Designing a nanobody against a Pleurotus lectin

The site on this Pleurotus lectin poses a problem of mixed chemistry. Its strands and neighbouring loops place a tyrosine and aliphatic side chains among acidic, basic and neutral polar groups. A binder must cover the nonpolar surface while finding partners for the polar groups it shuts off from water.

The target sequence is: MSYKFVVRVYQTNTNAFFKPVEASVYKAGTWANNDGEHILLLGYDTSAAIRLDAGSEHVVVFLGNHDKNVWCDIDTDIGGKSSAQLNMQYYDGQARERDRKKFQKSANITNKKARKFNVELVGDPSSHLLTANIIIH

The starting binder, a 113-residue nanobody, is: DVQLVESGGGLVQPGGSLRLSCAASESLSNIGAVAWYRQGPGEQRELVAVIASDGDAFYADSVKGRFTISRDNAKNMVYLLMSNLRPEDTAVYYCNRGNREPWGQGTQVTVSS

Backbone model:
């Protein structure tokens, strides 16, 4: 087991409540729930995704590692694609591969309904223990 | 095990102001986001405000424009400045990381009508 991400979710908007509906791992890892806390155990040089929905609104957060560094990304308004399909796009020359190599420690996006989403990674990548804070407005 | 300790509550008149403080036992740069929650009598705990590592702040609709969350990473402190207080703001206020154990003792805010 190479990396552990502890995921914490903050939702400030009371007119929508986002719930996890899908979680996937690209090649090596697993998602676990420990007392309501989402935990990702992730292998080397791979990534995982967690999707949260509130009615017709969606957000997908990606958490990964590459070259002893960590990265995150976020997307919304994803059409009919699953989190697993989107996660594959970070590899093998597909559309998101350059985004993985940016090693973003935070990202944000606004959906078509003007709702803002933020992800941040905190912690030292060399510890292999990170916190991922997801903020939904 | 990160400990967050609340202080600064008290009795205040409607329209008044208070500043709550949250002291963190570890560096805020290592924990990232911190949020304030409140729980009124007979109510479930609700998120009031959250501040991210970069200082970006987000608020529940019920407090937008009246409350300001801030952080001082050098002092390992997070603050909630509450202005134009109303009786419905009466609650125990907690700072926390993601609505999870451990919870502090909280600090009581009472807005007398």
């Amino acid at each position: 087991m190479s990396y552990k991400f502890v995921v914490r979710v903050y939702q400030t908007n009371t007119n929508a409540f986002f719930k996890p509906v899908e979680a996937s791992v690209y090649k090596a890892g697993t998602w676990a729930n420990n007392d309501g806390e989402h935990i990702l155990l992730l292998g080397y040089d791979t990534s995982a995704a967690i999707r949260l929905d509130a009615g017709s609104e969606h957000v997908v957060v990606f958490l990964g590692n590459h070259d002893k560094n960590v990265w995150c990304d976020i997307d919304t308004d994803i059409g009919g694609k699953s989190s697993a399909q989107l996660n594959m796009q970070y590899y093998d020359g597909q559309a998101r591969e350059r985004d993985r190599k940016k090693f973003q420690k935070s990202a944000n996006i606004t959906n078509k309904k003007a709702r803002k989403f933020n992800v941040e990674l905190v912690g030292d990548p060399s510890s292999h223990l990170l916190t991922a804070n997801i903020i939904i407005h | 095990d990160v400990q967050l300790v609340e202080s600064g509550g008290g009795l205040v008149q409607p329209g008044g102001s208070l500043r709550l403080s949250c002291a963190a036992s570890e560096s805020l740069s290592n924990i990232g986001a911190v949020a304030w929650y409140r729980q009124g009598p007979g109510e479930q705990r609700e998120l009031v405000a959250v501040i991210a590592s970069d200082g970006d702040a987000f608020y529940a609709d019920s407090v937008k424009g009246r409350f300001t969350i801030s952080r001082d990473n050098a002092k390992n402190m997070v603050y909630l400045l509450m202005s134009n207080l109303r009786p419905e703001d009466t609650a125990v206020y907690y700072c926390n990381r993601g609505n999870r154990e451990p919870w502090g003792q909280g600090t009581q805010v009472t807005v007398s009508s």

All structures and binding effects here come from computation, and none is a laboratory measurement. Numbering runs sequentially along each chain and follows no antibody scheme. Mutations are always in the binder, and target residues are identified as such. Each round modifies the current lead, initially the starting design.

Round 1. The binder is altered by D56W, and its predicted grip on the target is greatly loosened. D56, in CDR2, only grazes target K116, yet with tryptophan there the binder has no reliable pose. A large aromatic ring may fit poorly at this polar edge, or the negative charge may matter more than its faint contact suggests.

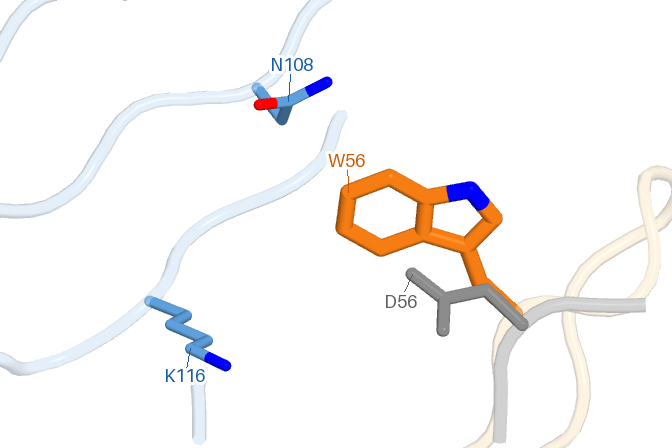
Close-up of D56W with target N108 and K116, showing, as in all close-ups, the old side chain in gray, the new one in orange and target residues in blue. Only one of the repeated predictions is pictured each time, with dashes for its possible hydrogen bonds; the text follows the consensus of the predictions, so the two can differ.

Round 2. Benchmarked against the current lead, A33V+A35V+R97Y ranks far lower for predicted binding. Both CDR1 alanines lie against target Y10, and the A33 backbone hydrogen-bonds to target Y10 and E120. In CDR3, the R97 backbone bonds to target R8. The variant cannot be placed with confidence. Branched valines might crowd the target tyrosine, but the loss of R97 could equally be responsible.

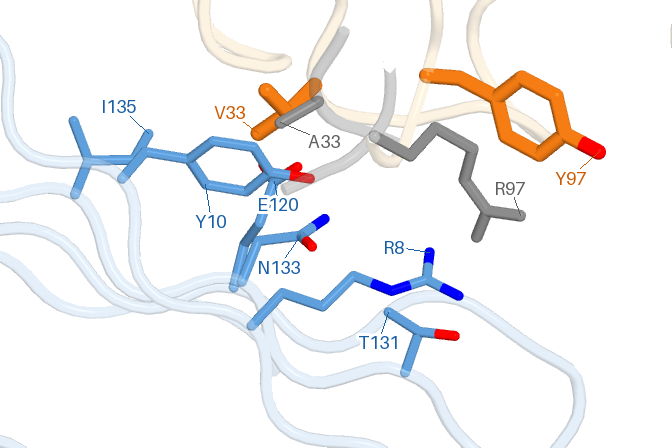
Close-up of A33V and R97Y with target residues including R8, Y10, E120 and N133.

Round 3. S29Y+N30A+R100H is predicted to make a much poorer binder than the current lead. Positions 29 and 30 merely brush target V122, before and after. R100 hydrogen-bonds to the backbone of target D35 and G36 and rests against G36 and E37, whereas H100 engages only target E37. The shorter histidine plausibly cannot reach the loop backbone, though the CDR1 mutations may share the blame.

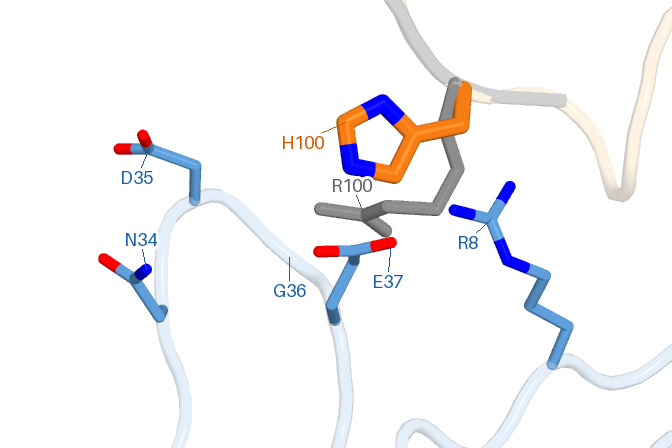
Close-up of R100H with target R8, N34, D35, G36 and E37.

Round 4. In the modelled complex, I31N+A52R+R97S sharply reduces affinity. I31 lightly contacts target V122 and N133, A52 sits just within reach of target E120 and I135, and R97 supplies its backbone bond to target R8. Arginine at 52 could in principle pair with the target glutamate, but no dependable pose emerges, and the three effects cannot be separated.

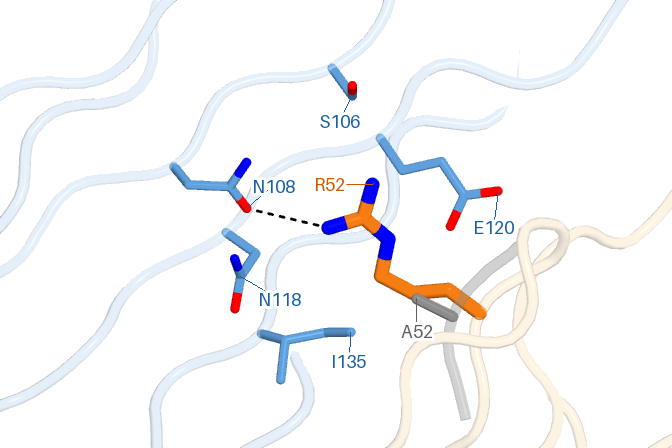
Close-up of A52R with target S106, N108, N118, E120 and I135.

Round 5. Our model suggests that V50Y severely hinders recognition of the target. V50 nestles against target Y10 and I135, a nonpolar patch well matched to a compact hydrocarbon side chain. With tyrosine, the binder's placement becomes uncertain. The likely reason is that this spot has little room for a large ring with a polar tip.

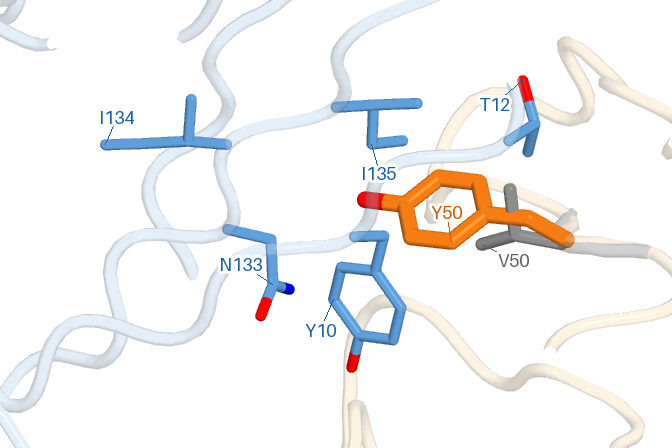
Close-up of V50Y, laid onto the earlier design's pose, with target residues including Y10, T12 and I135.

Round 6. N30D+S53L+D56E is a probable improvement in binding. L53 keeps the backbone hydrogen bond to target E120 but gives up the one made by the serine side chain. D30 still skims target V122, and the faint contact at 56 moves from target K116 to N118. These contacts do not explain the gain, although they suggest that the serine hydroxyl is dispensable. This variant becomes the current lead.

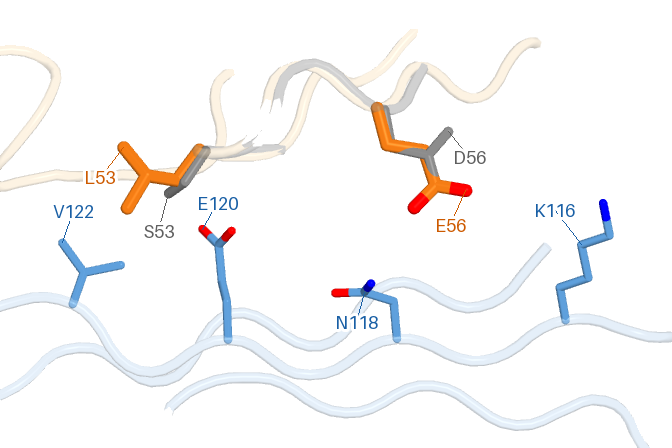
Close-up of S53L and D56E with target K116, N118, E120 and V122.

Round 7. With D30N+E56D+F58I, the computed grip stays about as it was. N30 remains peripheral, D56 forms a salt bridge with target K116, and I58 covers target T12, I135 and H137 as the phenylalanine did. R100 also gains a salt bridge to target E37. However, the backbone bonds from A33 to target Y10 and from R97 to target R8 disappear, as does V50's packing on target I135. Gains and losses may cancel, and the current lead stays.

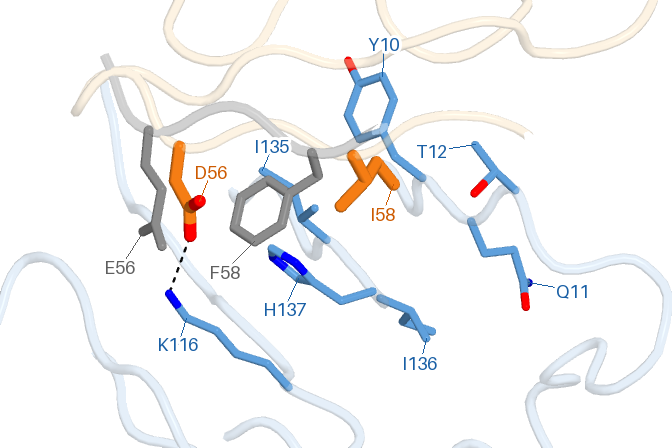
Close-up of F58I and E56D with target residues including T12, K116, I135 and H137.

Round 8. Compared with the current lead, D30N+G98Q+R100F ranks far lower for predicted binding. Position 30 has little contact to lose, but the G98 backbone bonds to target Y10, and R100 holds the backbone of target D35 and G36. No trustworthy pose is found. Phenylalanine cannot donate arginine's hydrogen bonds, and glutamine may not fit where glycine does, so either CDR3 mutation could be at fault.

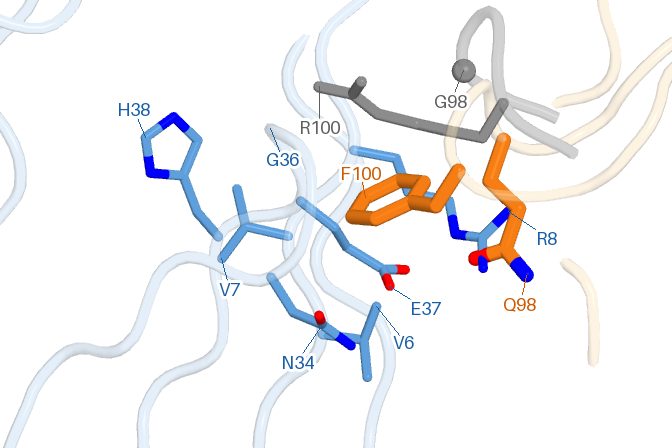
Close-up of R100F and G98Q, laid onto the earlier design's pose, with target residues including R8, G36 and E37.

Round 9. R97G is expected to leave the binder far weaker than the current lead. R97 packs against target R8 despite their like charges. Glycine removes that apparent repulsion and makes backbone bonds to target R8 and Y10, while V50 gains contact with target T12. But the packing on target R8 goes, along with hydrogen bonds from I31 to target N133 and from R100 to target G36. The arginine side chain probably contributes packing or supports CDR3, which would also fit rounds 2 and 4.

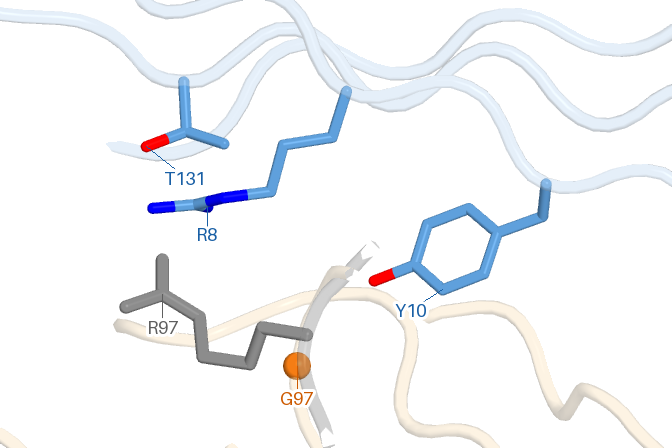
Close-up of R97G with target R8, Y10 and T131.

Round 10. A52N+E56D+F58I is computed to enhance affinity. Where alanine hardly reached the target, N52 hydrogen-bonds to target N118 and packs against E120 and I135. D56 bonds to target H137, and I58 adds target Y10 and Q11 to the surface that phenylalanine covered. R100 trades its hold on target G36 for a salt bridge to E37, and A33 loses its bond to target Y10. A small amide seems well suited to the partly polar gap at 52. All three mutations enter the current lead.

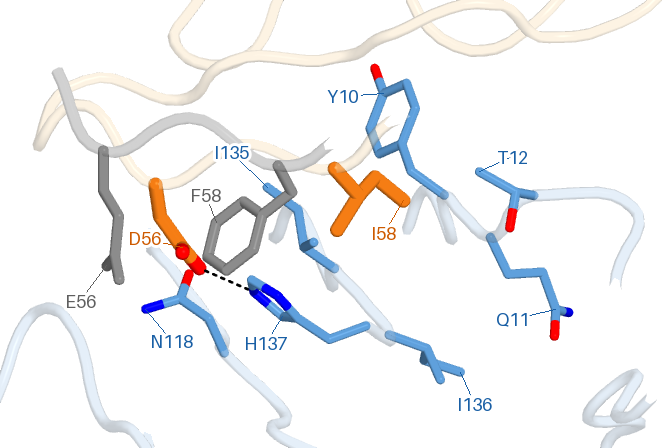
Close-up of F58I and E56D with target residues including Y10, Q11, T12, I135 and H137.

Round 11. The prediction is that A33T+N52Y+G98M hinders recognition. The binder adopts a different pose: T33 bonds to target D77, Y52 lies against target D77 and K112, and M98 finds no lasting contact. These residues thus abandon their predecessors' contacts around target Y10, N118 and E120. Every replacement is larger, so crowding at the original site is a reasonable guess.

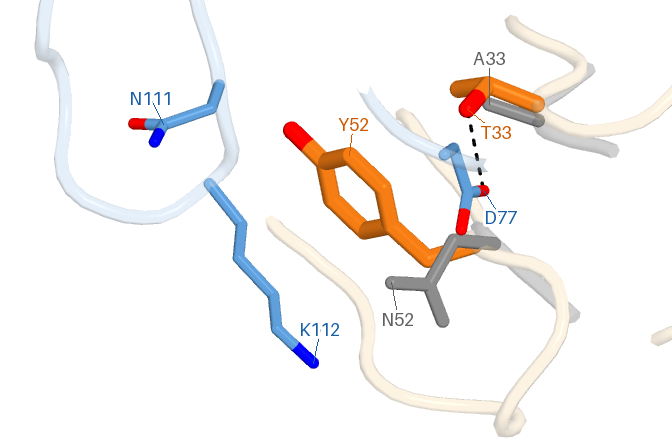
Close-up of N52Y and A33T, with the old binder laid onto the new pose, near target D77, N111 and K112.

Round 12. D30E+V50Q+L53V probably impairs binding, and by a wide margin. Previously D30 grazed target V122, V50 packed against target Y10 and I135, and the L53 backbone bonded to target E120. Now the pose is unresolved. Putting a longer, polar side chain on the nonpolar patch at 50 is a natural suspect, consistent with round 5, but it is not tested alone.

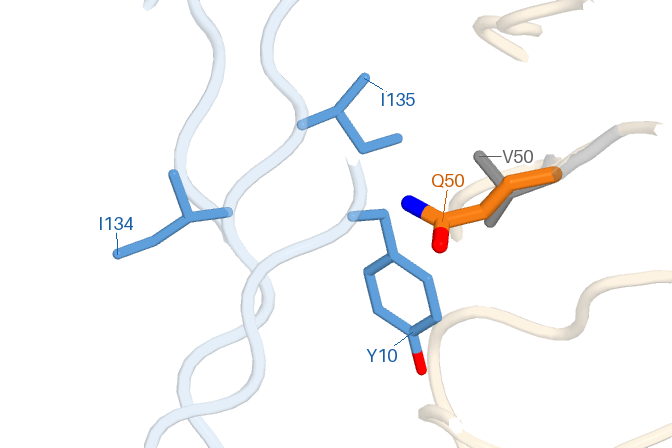
Close-up of V50Q, laid onto the earlier design's pose, with target Y10, I134 and I135.

Round 13. The binder is altered by D30N, and its modelled grip tightens. N30 brushes target G123 as well as V122, too little to explain the gain; removing a negative charge may help. The mutation is carried forward. This new lead differs from the round 7 variant only by A52N, and since that variant merely matched an earlier lead, the comparison supports a predicted benefit from N52 itself.

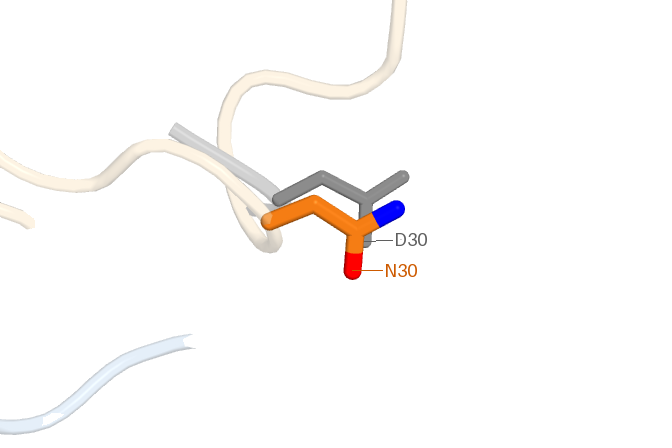
Close-up of D30N, with no target residue close enough to be drawn.

Round 14. Set against the current lead, N52M+I58F+R100S ranks lower for predicted binding. M52 preserves packing but loses the hydrogen bond to target N118. F58 touches only target H137, and S100 bonds to target R8 in place of the contacts with G36 and E37. The bonds from D56 to target H137 and from Y59 to target T12 also go. Backbone bonds return at A33 and R97, but apparently do not compensate.

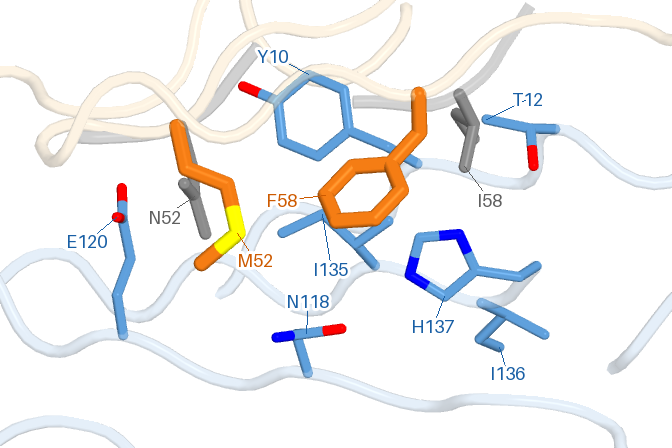
Close-up of I58F and N52M with target residues including Y10, T12, N118, I135 and H137.

Round 15. S29A+I31Q+G98N is predicted to yield a much poorer binder. Position 29 remains marginal. Q31 loses the backbone bond to target N133, and N98 leans on target R8 without glycine's bond to target Y10. Packing by A35 on target Y10 and by V50 on target I135 is lost too, as is D56's bond to target H137. Side-chain changes can evidently disturb backbone contacts, perhaps by shifting the loops.

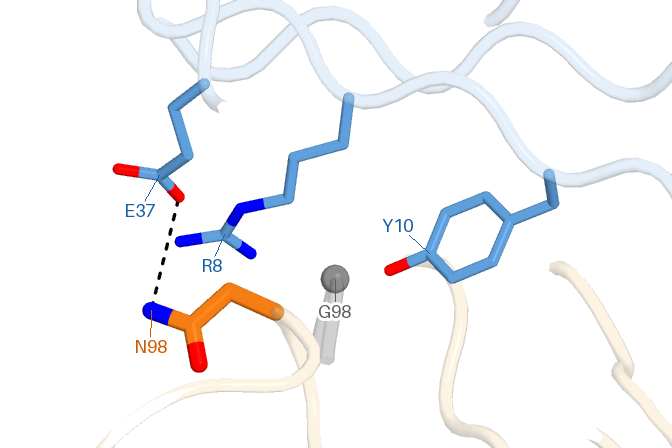
Close-up of G98N with target R8, Y10 and E37.

The best design is the round 13 lead, which differs from the start by A52N+S53L+F58I. It is predicted to bind far better, with a confidently modelled interface.

Its sequence is: DVQLVESGGGLVQPGGSLRLSCAASESLSNIGAVAWYRQGPGEQRELVAVINLDGDAIYADSVKGRFTISRDNAKNMVYLLMSNLRPEDTAVYYCNRGNREPWGQGTQVTVSS

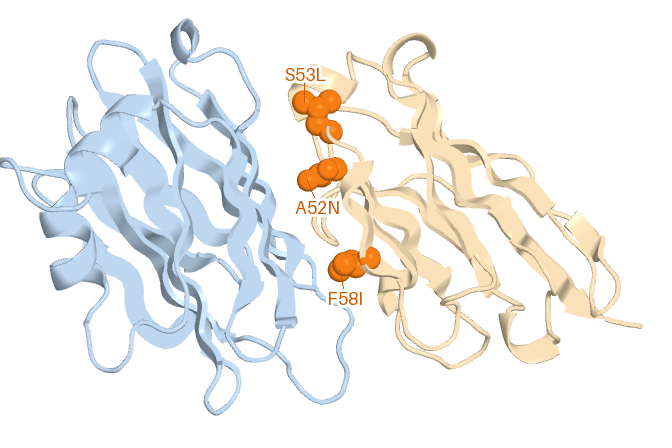
The whole final complex, with the target in pale blue, the binder in pale orange and the side chains that differ from the start as orange spheres.

The predictions favor a binder that surrounds target Y10 and I135 with small or aliphatic side chains: A33, A35, L47, V50 and I58. Beside this core, they favor a compact hydrogen-bonding amide at 52 for target N118, aspartate at 56 for target H137, and asparagine over aspartate at 30. Backbone bonds from I31, A33, L53, Y59 and G98 secure target N133, E120, T12 and Y10. In CDR3, the predictions support keeping R97 against target R8 despite the shared charge, glycine at 98, and R100 for target G36 and E37. The clearest things to avoid, each tested alone, are a bulky aromatic at 50 or 56 and removal of the side chain at 97. Enlarging 33, 35 or 98 and replacing R100 also look unfavorable, though that evidence comes only from combined mutations.